# Designing a minibinder against desulfoferrodoxin

The target is bacterial desulfoferrodoxin.

Target sequence: MKINMDKAVVEFIPENPIETAELEALWIKMGNCVGDNKKLSPIGVYIPTENNVARFHIGGLTEAEAKAAPELRAPFDCQVYCLTCNKIQTVKEGELIPFCCGKPMEIMD

Starting binder sequence: SSEARRVARDLARNLELLEFPYDEMSAFEQMMTKQSALKNMVYLLRFFKRRGDTERAEFFRGLAMEFSDIVLNPGGFARRIGRLRRAYLAMMN

In silico complex, binder last:
């Protein structure tokens, strides 16, 4: 994932299909934001040498939208898997990623 | 690379336990060992893919898919895990 800054604009540039799917999920949540507070608000402090994770809260979601499971589609032909039950399934680009054990299956690079 | 070496050792241990003494393990231990095995296979798939080692990456993709089939359709479980384990050890030598 490459991050470019241009004045007040930040660009997220995925470098593989997994990052594309993850960015699309974020984009869908941001597109569902209505009202006054559509923003990403930092949570805590980002210190690369400690945990190297930058966390943000998504503002402007309704309570239902904040709890809703996203509809995820495969960004390319791939395998998806569930670590809970060890199921692996092949999916085609654009196909809904199935749920397994109460959560969406994960993409196997 | 020390993490990759640890994961490789852990996967060898996972497959050893699943071959024997799997039937003597508790249901919780069986579940955790199967989950750990798949997790470690996917880690090694990603590790070799990021390094451009397509041959090893595809080996681990196939290993994970065969492992899933064995777990979900367990006829001849110990024998089939044993074959999978021996293929893994041969690849890592």
């Amino acid at each position: 994932m490459k991050i470019n800054m241009d004045k007040a604009v930040v660009e997220f540039i995925p470098e593989n299909p997994i990052e594309t799917a993850e960015l699309e999920a974020l984009w869908i949540k941001m597109g569902n934001c209505v009202g006054d507070n559509k923003k990403l608000s930092p949570i805590g402090v980002y210190i690369p040498t400690e945990n190297n994770v930058a966390r943000f809260h998504i503002g402007g979601l309704t309570e239902a939208e904040a709890k809703a499971a996203p509809e995820l589609r495969a960004p390319f032909d791939c395998q998806v898997y569930c670590l809970t039950c060890n199921k692996i399934q092949t999916v085609k680009e654009g196909e809904l990623i199935p749920f397994c054990c109460g959560k969406p299956m994960e993409i196997m690079d | 690379s020390s993490e990759a070496r640890r994961v490789a050792r852990d996967l060898a241990r996972n497959l050893e336990l699943l071959e024997f003494p799997y039937d003597e393990m508790s249901a919780f231990e069986q579940m955790m060992t199967k989950q750990s095995a798949l997790k470690n296979m996917v880690y090694l798939l990603r590790f070799f893919k990021r390094r451009g080692d397509t041959e090893r990456a595809e080996f681990f993709r196939g290993l994970a898919m065969e492992f899933s089939d064995i777990v979900l359709n367990p006829g001849g479980f110990a024998r089939r895990i044993g074959r999978l384990r021996r293929a893994y050890l041969a690849m890592m030598n």

All structures here are modeled, and the effects on binding are estimates that no experiment has tested.

## Contacts around the target's C-terminus

Problem: The starting binder is the first reference, and a design changes it with R46→K, A64→I and S68→D. Binder R46 forms a salt bridge with target D109 and hydrogen-bonds to the I107 backbone. A64 grazes target I88 and M108, while S68 hydrogen-bonds to the backbone of target N86 and I88. How does the design fare?

Solution: Predicted binding is greatly reduced, and the complex cannot be modeled reliably. Disturbed backbone hydrogen bonds are a plausible cause, but no single substitution can be blamed.

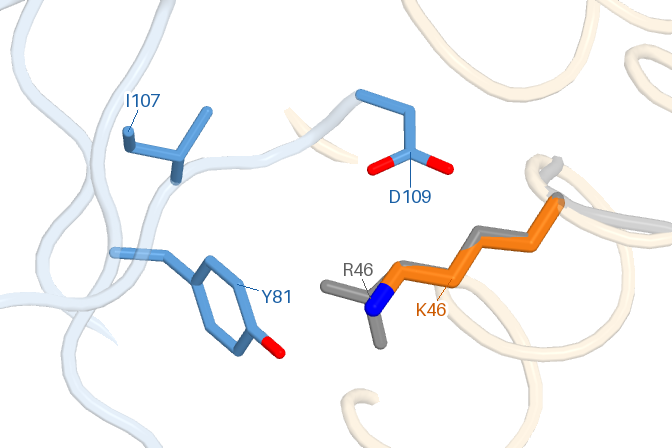
R46→K is shown near target Y81, I107 and D109, with the old side chain gray, the new one orange and target residues blue. The close-ups each come from a single predicted structure, whose polar contacts are dashed; the text follows the consensus of the predictions, so the two can differ.

Problem: R46→E alone reverses the charge of the helix 2 residue that pairs with target D109. What follows?

Solution: The substitution is computed to be unfavorable. E46 makes no lasting contact with the target, although binder K49 now rests against target D109. Glutamate can neither pair with aspartate nor donate arginine's hydrogen bonds, which probably explains the loss.

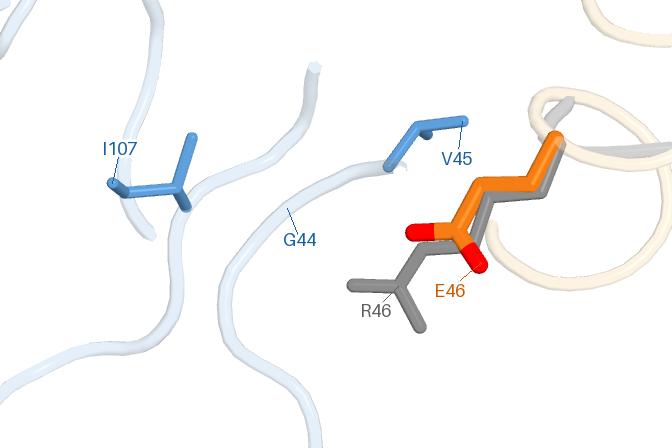
R46→E is shown with target G44, V45 and I107.

Problem: One turn along helix 2, K49 hydrogen-bonds to the backbone of target D109. What does K49→E do?

Solution: It is predicted to diminish binding, and the binder's placement becomes uncertain. A carboxylate probably suits the target's acidic C-terminus less well than lysine's positive amine does.

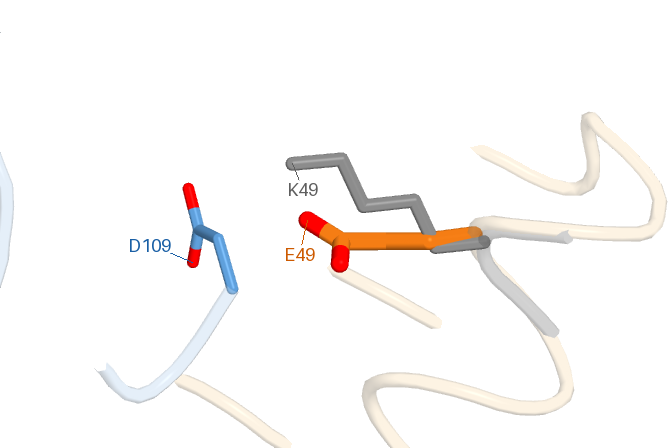
K49→E is shown beside target D109.

## The face against the target's strands

Problem: A design combines K34→S, V42→Y and M65→W. In the reference, the K34 backbone hydrogen-bonds to target N86, V42 lies against target Y81, and M65 meets target Q79 and I88. What is the effect?

Solution: The combination is computed to be strongly unfavorable, with no dependable bound structure. Two large aromatic side chains may crowd the target's strands, though their effects cannot be separated from that of S34.

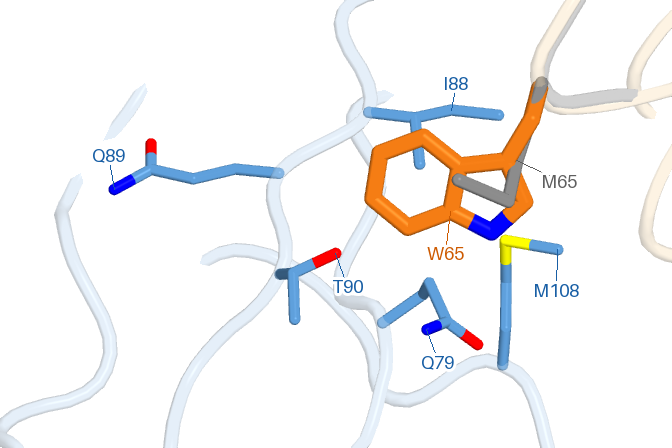
M65→W is shown with target Q79, I88, T90 and M108.

Problem: F67, on binder helix 3, only brushes target N86. How does F67→H compare with the reference?

Solution: Predicted binding is sharply reduced, and no trustworthy arrangement of the complex emerges. The faint original contact does not explain so large an effect.

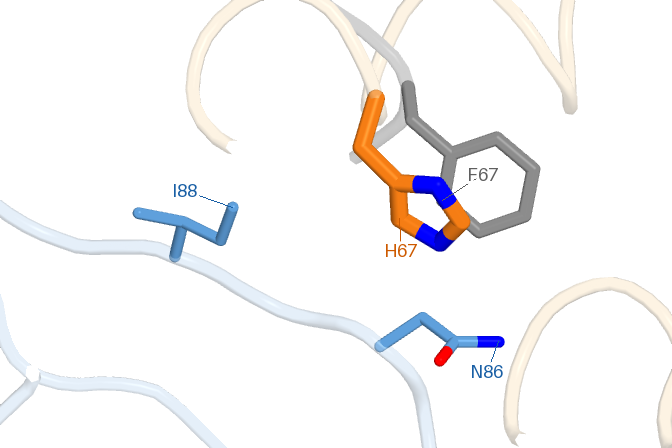
F67→H is shown near target N86 and I88.

Problem: Binder S68 sits against target I88 and hydrogen-bonds to the backbone of N86 and I88. What happens with S68→Y?

Solution: This substitution is predicted to diminish binding severely, leaving the new contacts undetermined. Serine's short side chain holds a hydroxyl close to the target strand. Tyrosine probably cannot fit there, and its hydroxyl would lie too far out to make the same bonds.

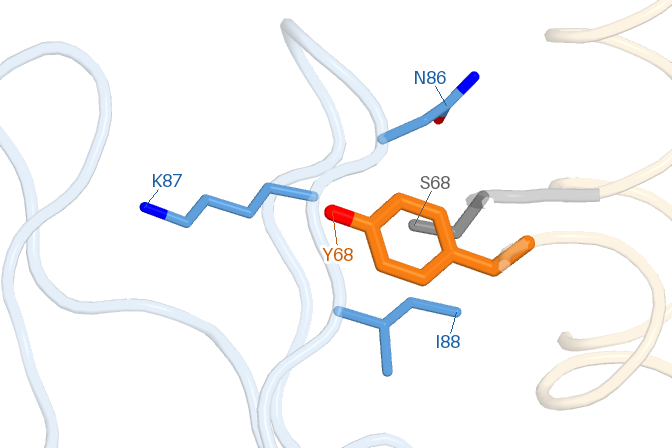
S68→Y is shown with target N86, K87 and I88.

Problem: R46→N shortens the binder residue that reaches target I107 and D109. Alongside it come A64→V, at a light contact with target I88 and M108, and M65→I, against target Q79 and I88. What results?

Solution: Predicted binding is greatly reduced, and the model settles on no clear complex. Asparagine lacks arginine's reach and charge, and adjacent β-branched residues may strain helix 3. Either could contribute.

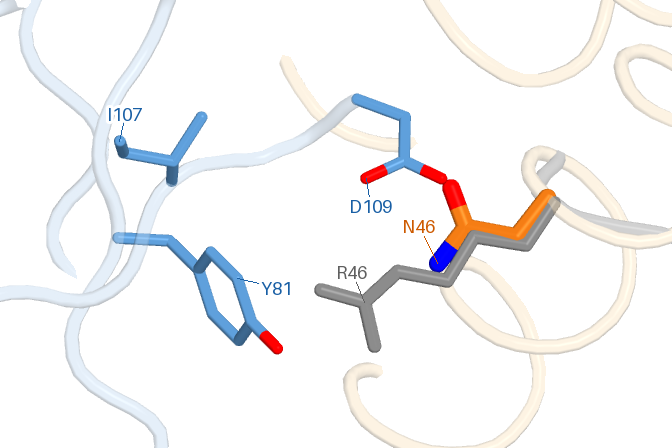
R46→N is shown with target Y81, I107 and D109.

Problem: A design carries K34→L, Q35→N and L38→Y on helix 2. The K34 backbone bonds to target N86, Q35 touches target L83 and hydrogen-bonds to the T84 backbone, and L38 lies on target L83 and N86. How does it compare?

Solution: It is computed to be highly unfavorable, with no reliable docking geometry. Asparagine may fall short of the target backbone, or tyrosine may overfill leucine's space, but neither is tested alone.

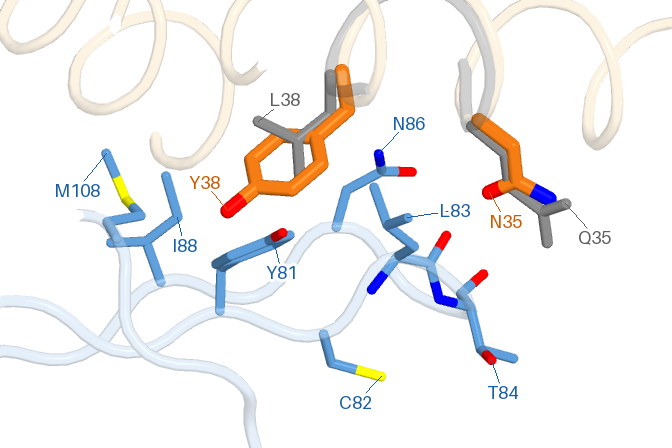
L38→Y and Q35→N are shown with target Y81, L83, T84 and N86.

Problem: Binder R61 hydrogen-bonds to target Q79 and the D109 backbone. What is expected from R61→S?

Solution: Predicted binding is reduced, and the bound position is unclear. Serine is probably too short to link the target's strand and C-terminus as arginine does. The starting binder remains the reference.

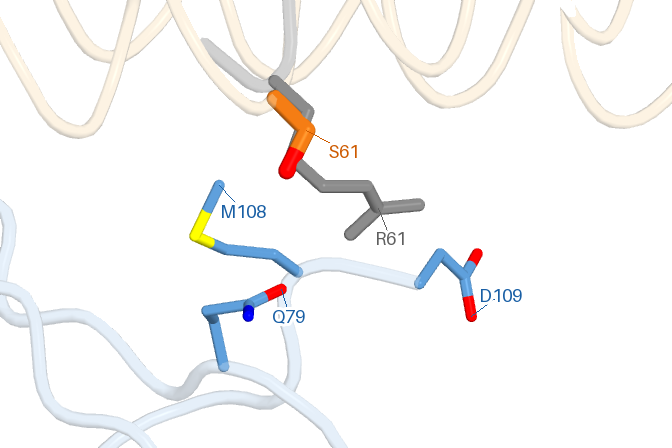
R61→S is shown with target Q79, M108 and D109.

## Around target Y81 and C85 to I88

Problem: L72→Q replaces a helix 3 leucine that leans on target K87. It comes with F47→Y and A78→K, at binder positions with no consistent target contact. What is the outcome?

Solution: Predicted binding is improved, and this design becomes the reference. Q72 still lies against target K87 and adds a hydrogen bond to the C85 backbone, while Y47 and K78 stay off the target. Contacts also shift at the target's C-terminus. Binder R46 trades its D109 salt bridge for a bond to the M108 backbone, and binder L45 and K49 settle against D109, with K49 losing its backbone bond. The new Q72 bond is a plausible source of the gain, although it is not isolated.

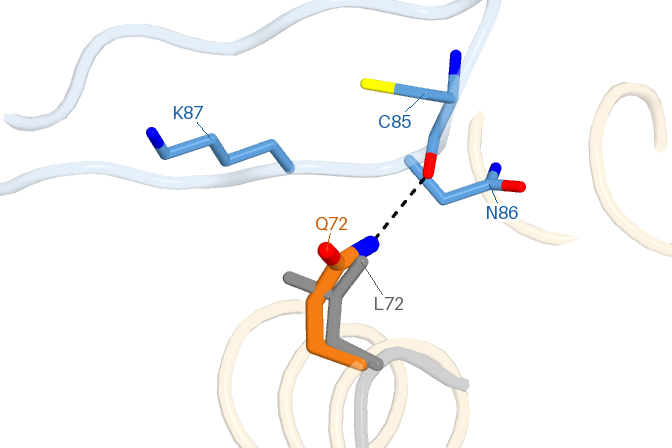
L72→Q is shown with target C85, N86 and K87.

Problem: In this reference, F67 still only skims target N86. What does F67→H do here?

Solution: It is predicted to boost binding and is carried forward. H67 also makes only a glancing contact with target N86, so the contacts offer no explanation. The same substitution is strongly disfavored in the starting binder, which suggests that its effect depends on the surrounding sequence.

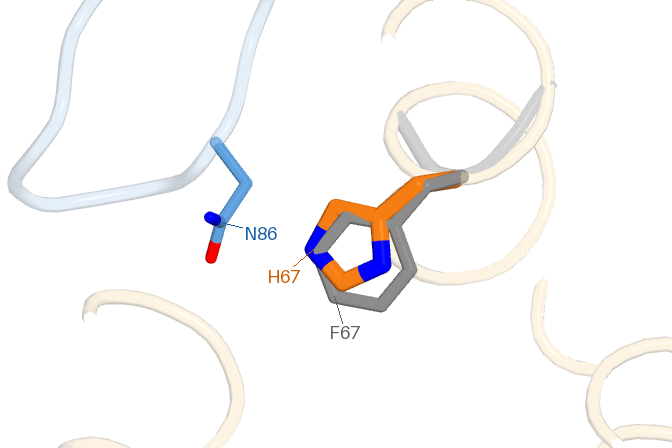
F67→H is shown beside target N86.

Problem: A design introduces V42→F, A64→F and Q72→I. Binder V42 contacts target Y81 and M108, A64 grazes target I88, and Q72 engages target C85 and K87. How does it fare?

Solution: The set is computed to be very unfavorable, and no credible complex is obtained. Isoleucine cannot make glutamine's side-chain hydrogen bond, and the phenyl rings may hold the helices away from the target. The share of each is unknown.

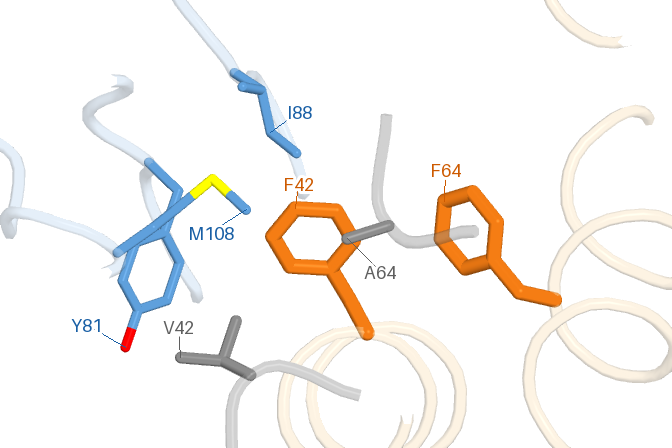
V42→F and A64→F are shown with target Y81, I88 and M108.

Problem: V42→I adds one carbon to the side chain facing target Y81 and M108. It is joined by N14→D and the reversion Y47→F, both at binder positions without stable target contacts. What follows?

Solution: This design is computed to be favorable and becomes the reference. I42 keeps valine's partners. Binder K49 gains contact with target I47 and a salt bridge to target E50, while binder L38 loses a contact with target Y81. Isoleucine may fill the hydrophobic patch more snugly, but the other substitutions could act indirectly.

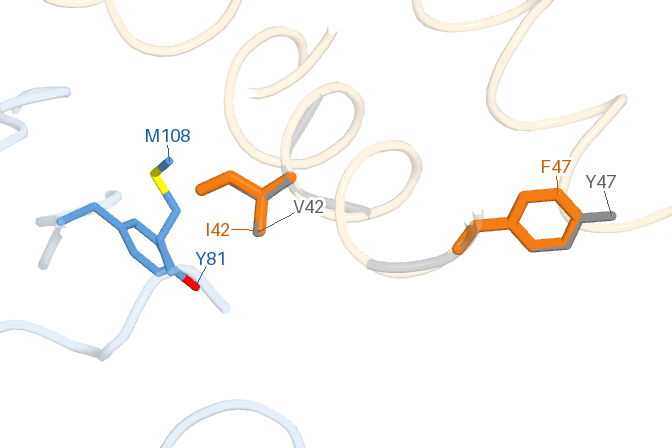
V42→I and Y47→F are shown with target Y81 and M108.

Problem: K34→D, R50→K and H67→L are made together. The K34 backbone bonds to target N86, while R50 and H67 lightly touch target V45 and N86, respectively. What is the effect?

Solution: Predicted binding is reduced. D34 keeps the backbone bond, L67 still brushes target N86, and K50 has no persistent contact. These small differences do not explain the result, though the binder's loss of positive charge might contribute.

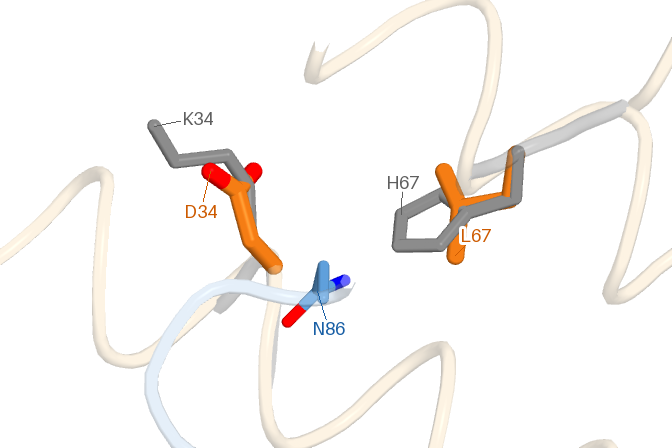
K34→D and H67→L are shown around target N86.

Problem: Q72→N shortens the amide side chain that bonds to the target C85 backbone and lies on K87. D14→N and F20→L accompany it at binder positions off the interface. How does the design compare?

Solution: Predicted binding is essentially unchanged, so the reference stays. N72 bonds to the backbone of target C85 and N86 but no longer rests on K87. Binder H67 gains a hydrogen bond to target N86 as binder K34 loses its own. These gains and losses may cancel.

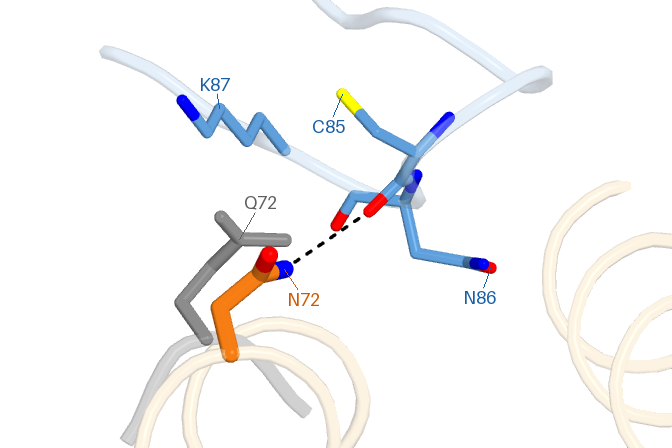
Q72→N is shown with target C85, N86 and K87.

Problem: Binder M65 presses against target I88. What does M65→L do?

Solution: The substitution is computed to be about neutral and is not kept. L65 also meets target I88, suggesting that either hydrophobic side chain can serve. Binder K49 loses its salt bridge to target E50, so that pairing may be dispensable.

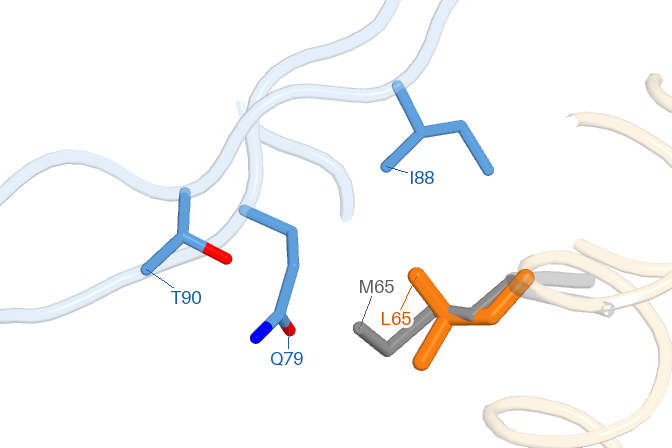
M65→L is shown with target Q79, I88 and T90.

## Helix 2 and the target's loops

Problem: Binder R46 now lies against target V45 and hydrogen-bonds to the backbone of I107 and M108. With no salt bridge at this position, what does R46→E do?

Solution: It is predicted to diminish binding. E46 loses those contacts and puts a negative charge near target D109. Binder L45 also leaves D109, and binder K49 leaves target I47 and E50. As in the starting binder, lost hydrogen bonds and an unsuitable charge are the likely causes.

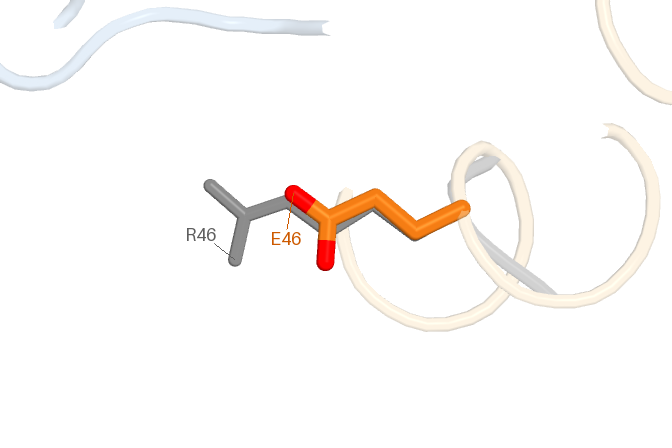
R46→E is shown with no target residue close enough to be drawn.

Problem: A design combines K49→H, A64→S and V71→I. Binder K49 touches target I47 and forms salt bridges with E50 and D109, A64 skims target I88, and V71 rests on target N86. What results?

Solution: Predicted binding is greatly reduced. H49 scarcely reaches target D109, and binder R46 loses contact with target V45. S64 grazes target I88 and M108, and I71 keeps valine's partner. The shorter, mostly neutral histidine is the likeliest cause because it forfeits the salt bridges, but it is not tested alone.

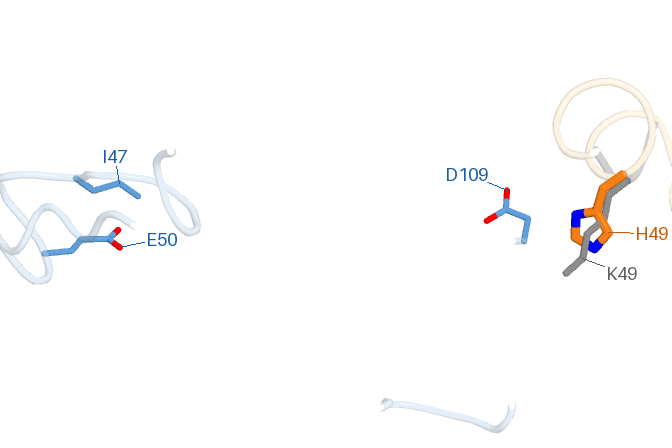
K49→H is shown with target I47, E50 and D109.

## The whole interface

The best design overall carries N14→D, V42→I, F67→H, L72→Q and A78→K. Its predicted binding is greatly improved over the start, and its interface is modeled with confidence.

Final binder sequence: SSEARRVARDLARDLELLEFPYDEMSAFEQMMTKQSALKNMIYLLRFFKRRGDTERAEFFRGLAMEHSDIVQNPGGFKRRIGRLRRAYLAMMN

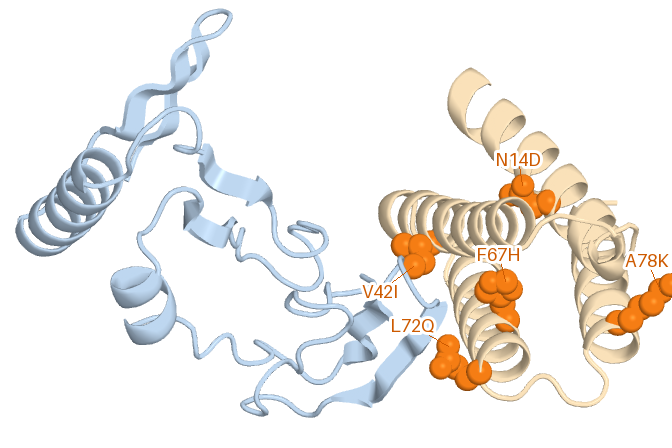
The final complex is shown with the target pale blue, the binder pale orange and the side chains that differ from the start as orange spheres.

The predictions favor long, positive side chains around the target's C-terminus. Binder R46 bonds to the backbone of target I107 and M108, K49 pairs with target E50 and D109, and R61 links target Q79 and D109. Designs with acidic or shorter residues at these positions are all disfavored.

In the center, the models prefer medium-sized hydrophobic residues: binder L38 on target L83 and N86, I42 on target Y81 and M108, L45 on target M108, and methionine or leucine at 65 on target I88. Every design that puts an aromatic ring at binder position 38, 42, 64 or 65, or otherwise replaces A64, is computed to be strongly unfavorable, though each carries several substitutions.

Along target T84 to I88, the predictions favor polar side chains that bond to the backbone: binder Q35, a small S68, and glutamine or perhaps asparagine at 72. Bulk at 68 is best avoided. Histidine at 67 is favored only once the substitutions at 47, 72 and 78 have been introduced, so it needs to be judged in the sequence that will carry it.